# Designing a minibinder against a Pseudomonas antitoxin-like protein

The target was a Pseudomonas protein containing an antitoxin Xre/MbcA/ParS-like toxin-binding domain. Its site was a patch of helices and loops where leucines lay among polar and charged side chains.

Target sequence: MPSAKVPRLTGLKKLEGKPLELLLRGQDTGDDPMLILRCTSEGFELLDVVNMIATSELYQQGEMVKRITGKSVRTVRRLLKEGASVRLDTPQSVIAYQYAAALELAIEVFGRQAKAESWLEQRATYFYGYVPLDLVGHALGFRMVEEYLNQIKYGVYQ

Starting binder, 64 residues with two helices: SFYSGLTPEELQDFEELQLELIELSQQASRSSSSSSEKSRRRRRYREVMEKLSPYYTKIFSALQ

A model of the two together, with the target as the first chain:
């Protein structure tokens, strides 16, 4: 249950890196069209997801780790405290990719991270009052968000 | 605070490792890098993550 009272996953100072770039360890999808399939089939390491989340004040809210992993902040903190290498399964990794890609694309499109995060968390008329952040958690919803952002991107660069 | 499990010296090292991680990911995403340069950066990325891991353990252990 997400709420303003759910504790943050980490209190880390915001990382100035790009969310998808960090999640993928800088691997470039342009060089390898099968990259995302392989990464999500293998599963992302939890620490890479933590680094991606740390790029965003919005994503550091405790709701995000539950959206991605299906686990509470308390459970995820326990796993990180134990020091074990933890990998997400394929469904969790697909969701992590979707959130990282949506945030990075929104930042590119809106030019400022604060604007991108504000847009992601507010109801959108284009999506019939749905919140983009909620749509991104579903593969079809992510595709809608990605297509919308790309339409804006192409219009900006005409 | 989230960093209470680290000494000031450890915190400085942690932050420097985080900055190196960001720089490595930016360099690794360049499309013009040779195969050997990409391999070298991926090895270093793994090394930096291995050094960061125990700091994360200390940080989260101190939250109790």
């Amino acid at each position: 249950m997400p709420s303003a009272k759910v504790p943050r996953l980490t209190g880390l100072k915001k990382l100035e890196g790009k969310p998808l770039e960090l999640l993928l360890r800088g691997q470039d999808t342009g060089d390898d069209p099968m990259l995302i399939l392989r990464c999500t089939s293998e599963g992302f390491e939890l620490l890479d997801v933590v680094n991606m989340i740390a790029t965003s004040e919005l994503y550091q809210q405790g709701e995000m780790v539950k959206r991605i992993t299906g686990k509470s902040v308390r459970t995820v903190r326990r796993l990180l405290k134990e020091g074990a290498s933890v990998r997400l399964d394929t469904p969790q990794s697909v969701i992590a990719y979707q959130y990282a890609a949506a945030l990075e694309l929104a930042i590119e499109v809106f030019g400022r991270q604060a604007k991108a995060e504000s847009w992601l968390e507010q109801r959108a008329t284009y999506f019939y009052g749905y919140v983009p952040l909620d749509l991104v958690g579903h593969a079809l919803g992510f595709r809608m968000v990605e297509e919308y952002l790309n339409q804006i991107k192409y219009g900006v660069y005409q | 605070s989230f960093y209470s499990g680290l000494t000031p010296e450890e915190l400085q090292d942690f932050e420097e490792l985080q900055l190196e991680l960001i720089e490595l990911s930016q360099q690794a995403s360049r499309s013009s890098s040779s195969s050997s340069e990409k391999s070298r950066r991926r090895r270093r990325y793994r090394e930096v993550m291995e050094k960061l891991s125990p700091y994360y353990t200390k940080i989260f252990s101190a939250l109790q």

At the start, the binder's first helix ran past target L12, L15, E21 and G26, and its second met R25, L47, N51, R77, L80 and K81. Each mutant was built on and compared with the best design so far, the incumbent. All structures and outcomes were computed, and none was confirmed by experiment.

Mutant 1. Y56→T + F60→M + L63→E was predicted to bind far worse. Binder Y56 had rested on target L12 and L47 and hydrogen-bonded to N51, F60 had lain among T10, R77, L80 and K81, and L63 against R77. The mutant could not be placed reliably, perhaps because two large rings were removed together.

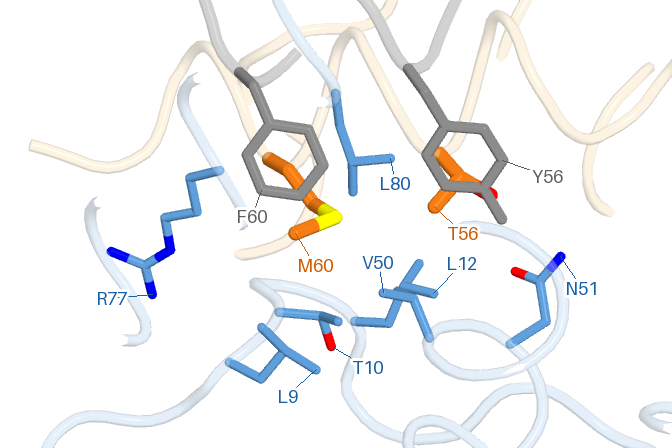
F60→M and Y56→T near target L12, N51, R77 and L80, with old side chains gray, new ones orange and target residues blue. In every panel, a dashed line is a polar contact in that particular model; the discussion ignores those that don't recur across predictions.

Mutant 2. With S25→A + S61→A, the modelled interface improved, and this became the incumbent. The alanines touched target E21 and K81 as the serines had, while binder Y45 lost a hydrogen bond to the target's L22 backbone. These contacts did not explain the gain, though alanine's preference for helices might.

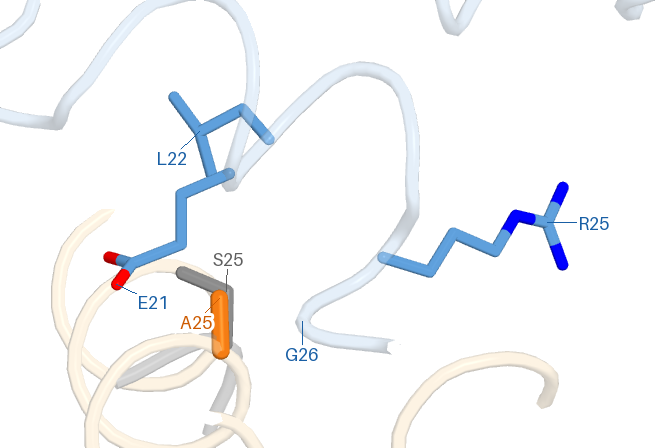
S25→A beside target E21, L22, R25 and G26.

Mutant 3. L21→T + L63→V was much less likely to bind, by the model. Binder L21 had only grazed target L22 and N51, and L63 had leaned on R77, yet no dependable binding position remained. Both replacements were beta-branched and may have unsettled the helices.

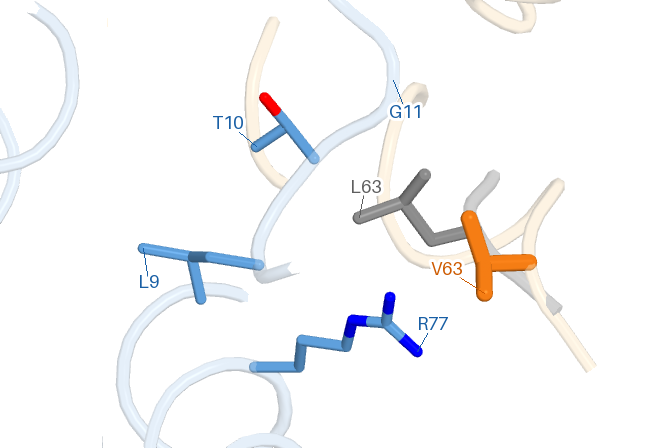
L63→V near target L9, T10, G11 and R77.

Mutant 4. A28→I + F60→L was predicted to diminish binding sharply, and the binder's placement became uncertain. Isoleucine may have crowded target G26, where alanine had fitted, or leucine may have underfilled the ring's space beside target R77, L80 and K81.

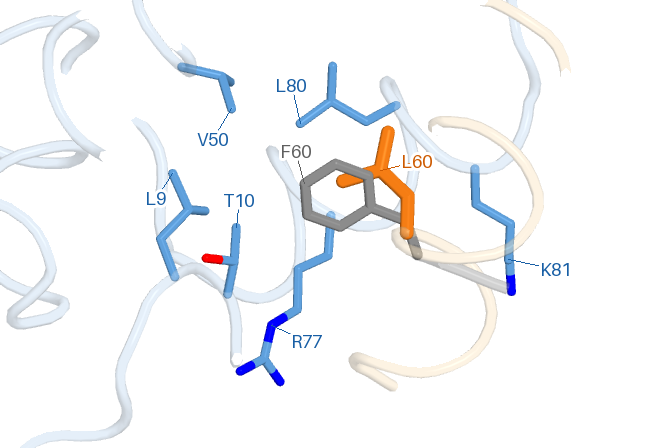
F60→L laid onto the earlier pose, among target V50, R77, L80 and K81.

Mutant 5. Under Q18→H + T57→S, the modelled interface deteriorated greatly. Histidine kept the contact with target L15, and serine added hydrogen bonds to the target backbone at L80 and K81. However, the binder shifted, and its Y3, I22 and S29 lost contacts, which may have outweighed the new bonds.

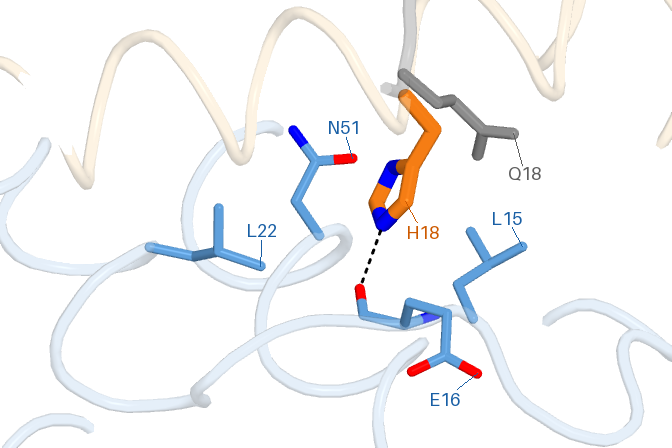
Q18→H near target L15, E16, L22 and N51.

Mutant 6. A25→E + Y56→E + L63→M was predicted to bind far worse, with no convincing complex. One glutamate risked repulsion from target E21. The other put a charge where tyrosine had covered target L12 and L47, and burying charge against leucines is generally costly.

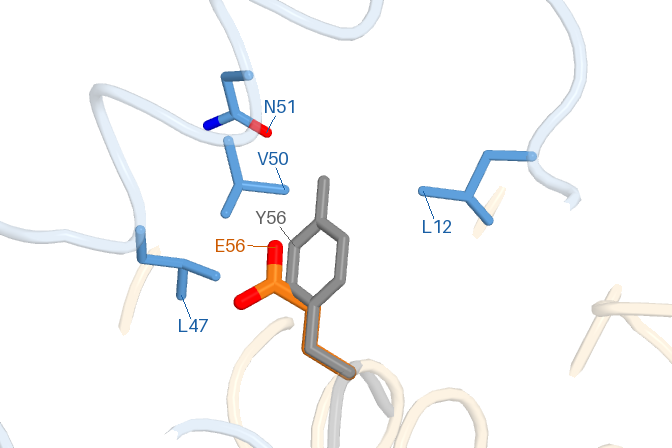
Y56→E laid onto the earlier pose, beside target L12, L47, V50 and N51.

Mutant 7. Y3→F + Y56→I made binding much less likely, by the model, and left the binder's position unresolved. Both substitutions kept hydrophobic side chains, but the tyrosines had also hydrogen-bonded to the target, at the K13 backbone and N51 respectively. Hydrophobicity alone was apparently insufficient at one or both positions.

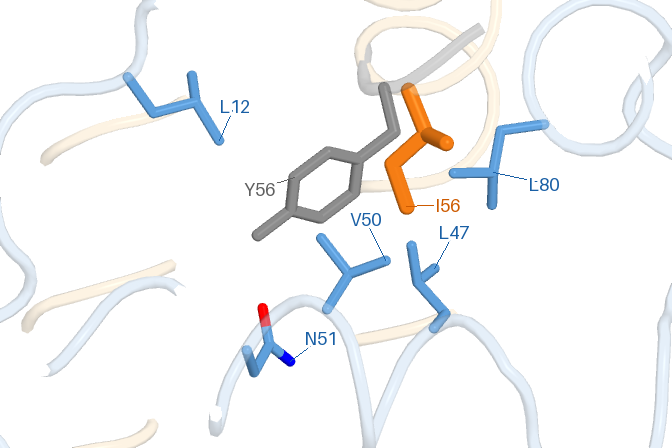
Y56→I laid onto the earlier pose, near target L12, L47, N51 and L80.

Mutant 8. M49→N + L63→M was predicted to bind worse. Asparagine stayed against target L47 and added hydrogen bonds to D48 and N51, while the new methionine only brushed L9 and R77. Binder Y56 lost its hold on target L12 and N51, possibly offsetting those additions.

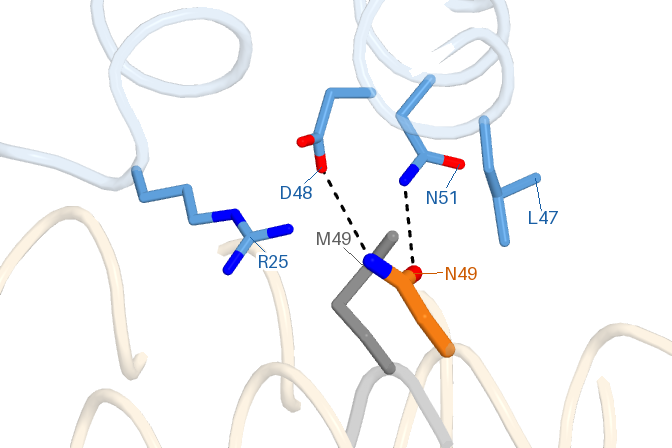
M49→N among target R25, L47, D48 and N51.

Mutant 9. With Y56→H + F60→Y, the modelled interface deteriorated severely, and no reliable arrangement emerged. Both positions kept rings, but more polar ones, which may have been poorly suited to the surface around target L47 and L80.

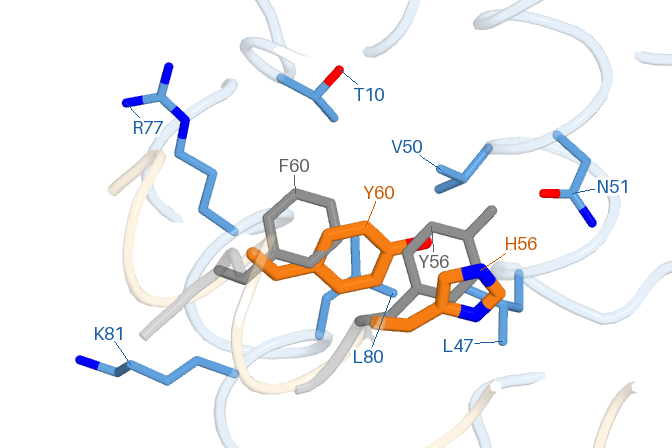
F60→Y and Y56→H laid onto the earlier pose, near target L47, N51, R77 and L80.

Mutant 10. T57→V + Q64→E was predicted to boost binding, and both substitutions were carried forward. Valine, like threonine, only skimmed target L80, K81 and G83. Binder Q64 had no consistent partner in the incumbent, whereas glutamate settled against target K81. Opposite charges may have helped, although no salt bridge appeared.

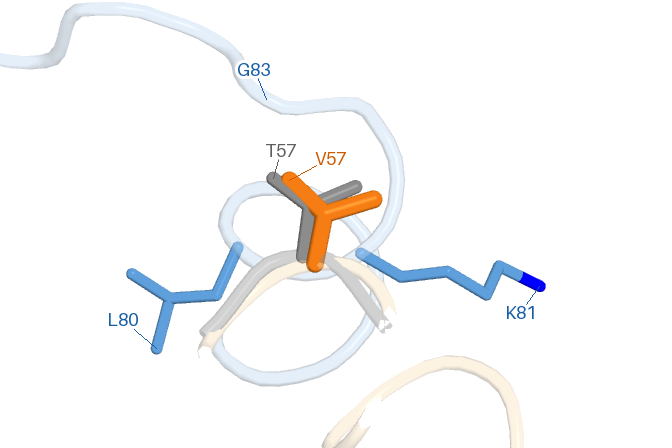
T57→V beside target L80, K81 and G83.

Mutant 11. Y3→R + Y45→V + L63→N was far less likely to bind, by the model, and could not be positioned with confidence. Binder Y3 had engaged target L12 and K13, and Y45 had lain against R25. Since binder L63 by now hardly reached the target, the missing tyrosines seemed the likelier cause.

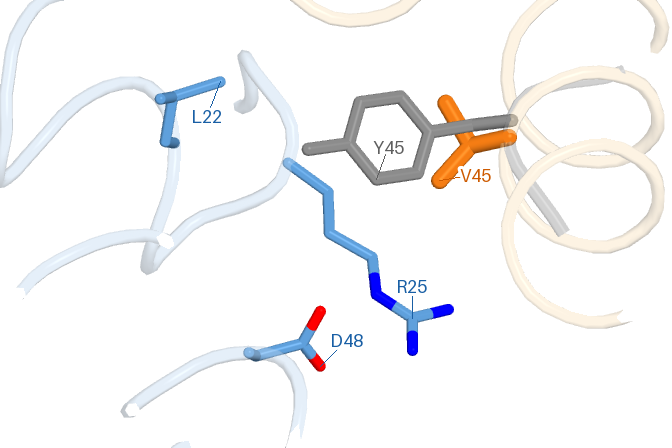
Y45→V laid onto the earlier pose, near target L22, R25 and D48.

Mutant 12. R46→E + M49→N was predicted to diminish binding. Glutamate formed a salt bridge with target R25, where arginine had made no lasting contact, and asparagine hydrogen-bonded to target D48 and N51. The cost may have lain elsewhere: binder Y3 lost contacts with target L12 and K13, and binder K38 lost its salt bridge to D31.

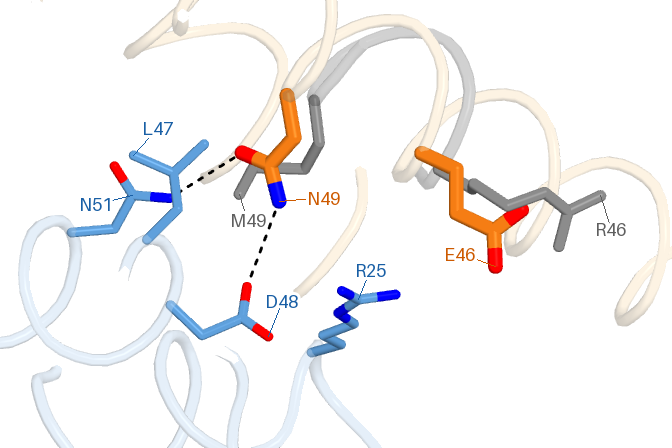
M49→N and R46→E with target R25, L47, D48 and N51.

Mutant 13. E15→F + R46→E + M49→N was predicted to bind better and became the incumbent. Binder E15 had scarcely reached target K13, but phenylalanine covered L12 and L15. Binder E46 again paired with target R25, and N49 bonded to N51. The pose shifted, bringing the binder's N-terminal loop to target A54 and Q60. Only E15→F separated this design from mutant 12, so it made the difference in this background, probably by burying the two leucines.

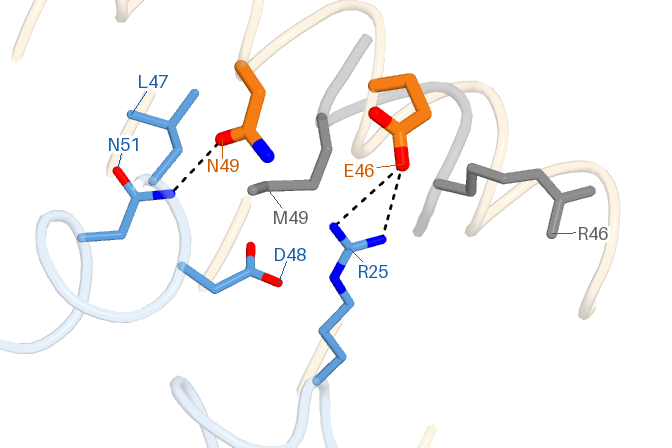
M49→N and R46→E near target R25, L47, D48 and N51.

Mutant 14. After Q18→M + S36→G, the modelled interface deteriorated sharply. Binder Q18 had touched target L15 and hydrogen-bonded to N51, and methionine did neither. The binder moved and lost its salt bridge to target R25. Binder position 36 had no stable contact either way, though glycine could have loosened its helix.

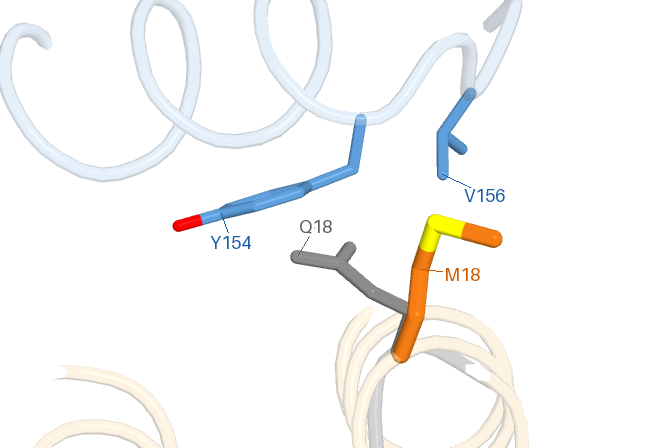
Q18→M near target Y154 and V156, with the old binder laid onto the new pose.

Mutant 15. Q26→S + L63→M was predicted to bind much worse. The binder adopted a different pose, but both positions made only glancing contacts before and after, leaving the decline unexplained.

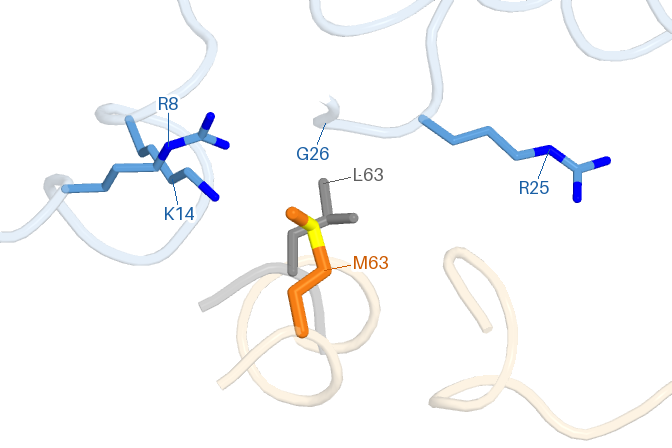
L63→M near target R8, K14, R25 and G26, with the old binder laid onto the new pose.

Mutant 16. V57→L + F60→Y made binding far less likely, by the model. Binder V57 had rested on target L80 and K81, and F60 had filled a pocket formed by V50, V65, V73, V76, R77 and L80. The mutant docked differently, with its tyrosine against target L12 and K14. The largely hydrophobic pocket may have disfavored a hydroxyl.

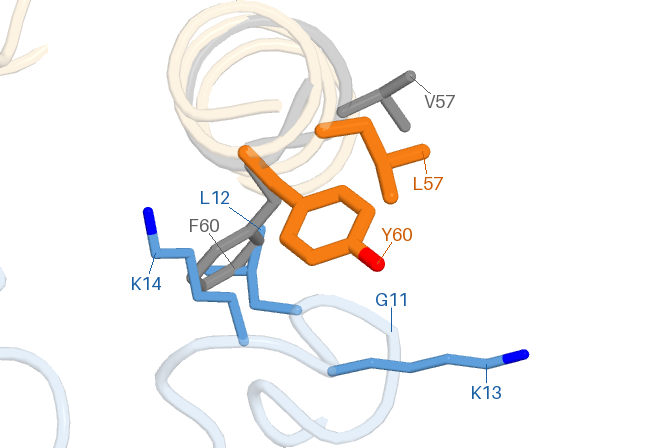
F60→Y and V57→L near target G11, L12, K13 and K14, with the old binder laid onto the new pose.

Mutant 17. L19→N + L21→I + F60→Y was predicted to diminish binding greatly. Binder position 19 lost its faint contacts, and position 21 eased away from target N51. As the pose shifted, tyrosine bonded to the target's L9 backbone and touched R77, L80 and K81, but again missed the valines, consistent with a pocket that preferred phenylalanine.

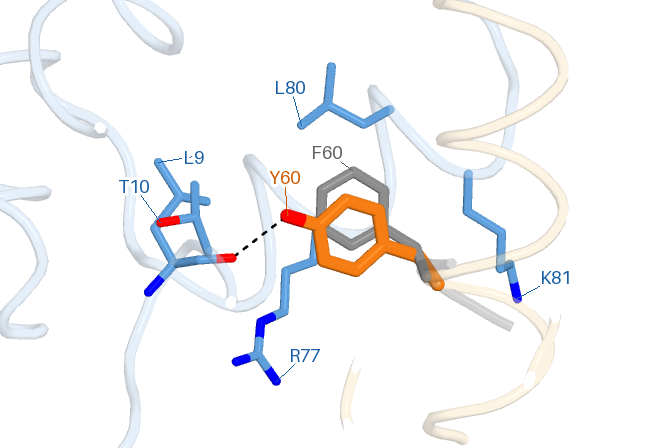
F60→Y near target L9, R77, L80 and K81, with the old binder laid onto the new pose.

Mutant 18. With F15→R + I22→L + A28→Y, the modelled interface deteriorated. The new leucine met target K14, L15 and K18, and the tyrosine reached Q27, but arginine gave up phenylalanine's contacts with L12 and L15. Uncovering those leucines plausibly contributed, as did losing the hydrogen bond from binder Q18 to target N51.

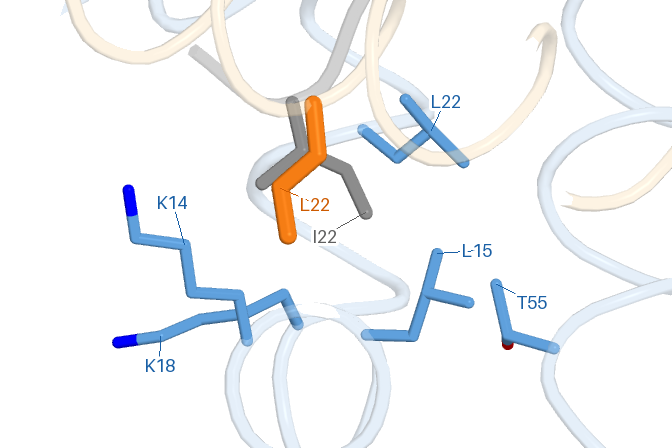
I22→L among target K14, L15, K18, L22 and T55.

Mutant 19. A25→S + A61→S was predicted to bind far worse. Binder A25 had nestled against target E21, L22 and R25, and A61 against R77. Now S25 bonded to the target's K18 backbone, S61 touched K81, and the binder's N-terminal loop lost contacts with A54 and Q60. This reversal of mutant 2 again favored the alanine pair, perhaps for helix stability.

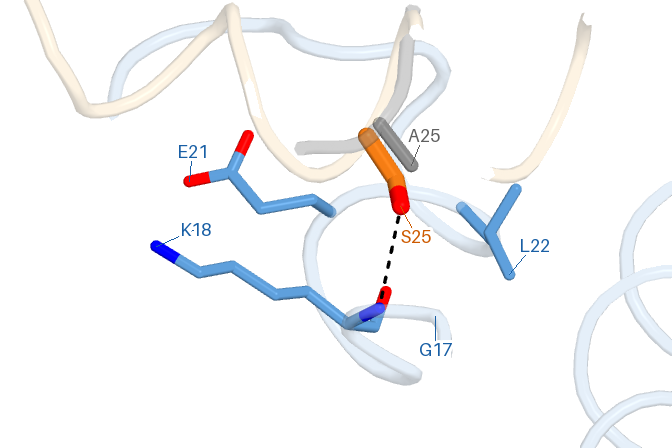
A25→S near target G17, K18, E21 and L22, with the old binder laid onto the new pose.

The best design was mutant 13, carrying E15→F + S25→A + R46→E + M49→N + T57→V + S61→A + Q64→E. It was predicted to bind far better than the starting binder, with a confidently modelled interface.

Final sequence: SFYSGLTPEELQDFFELQLELIELAQQASRSSSSSSEKSRRRRRYEEVNEKLSPYYVKIFAALE

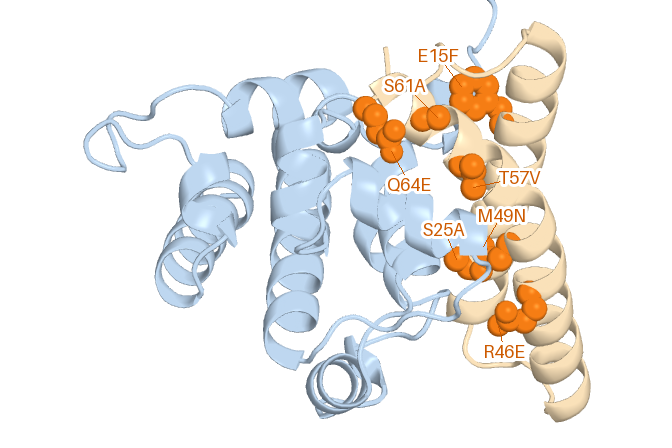
The final complex, with the target pale blue, the binder pale orange and side chains that differ from the start as orange spheres.

For this target, the predictions favored aromatic anchors on both binder helices: F15 over target L12 and L15, Y56 across target L47, V50 and N51, and F60 in the valine-rich pocket. Every mutant that replaced Y56 or F60 fared far worse, although neither was changed alone. The binder's F2 and Y3 extended the interface to target A54 and Q60.

Around these anchors, the predictions favored matched polar partners. Binder Q18, N49 and Y56 hydrogen-bonded to target N51, while binder E46 and E64 formed salt bridges with target R25 and R77. Alanines at binder positions 25 and 61 were preferred to serines as a pair. The changes to avoid, by the model, were smaller or more polar anchors, and new hydrogen bonds or salt bridges that came at the expense of existing packing with nothing to replace it.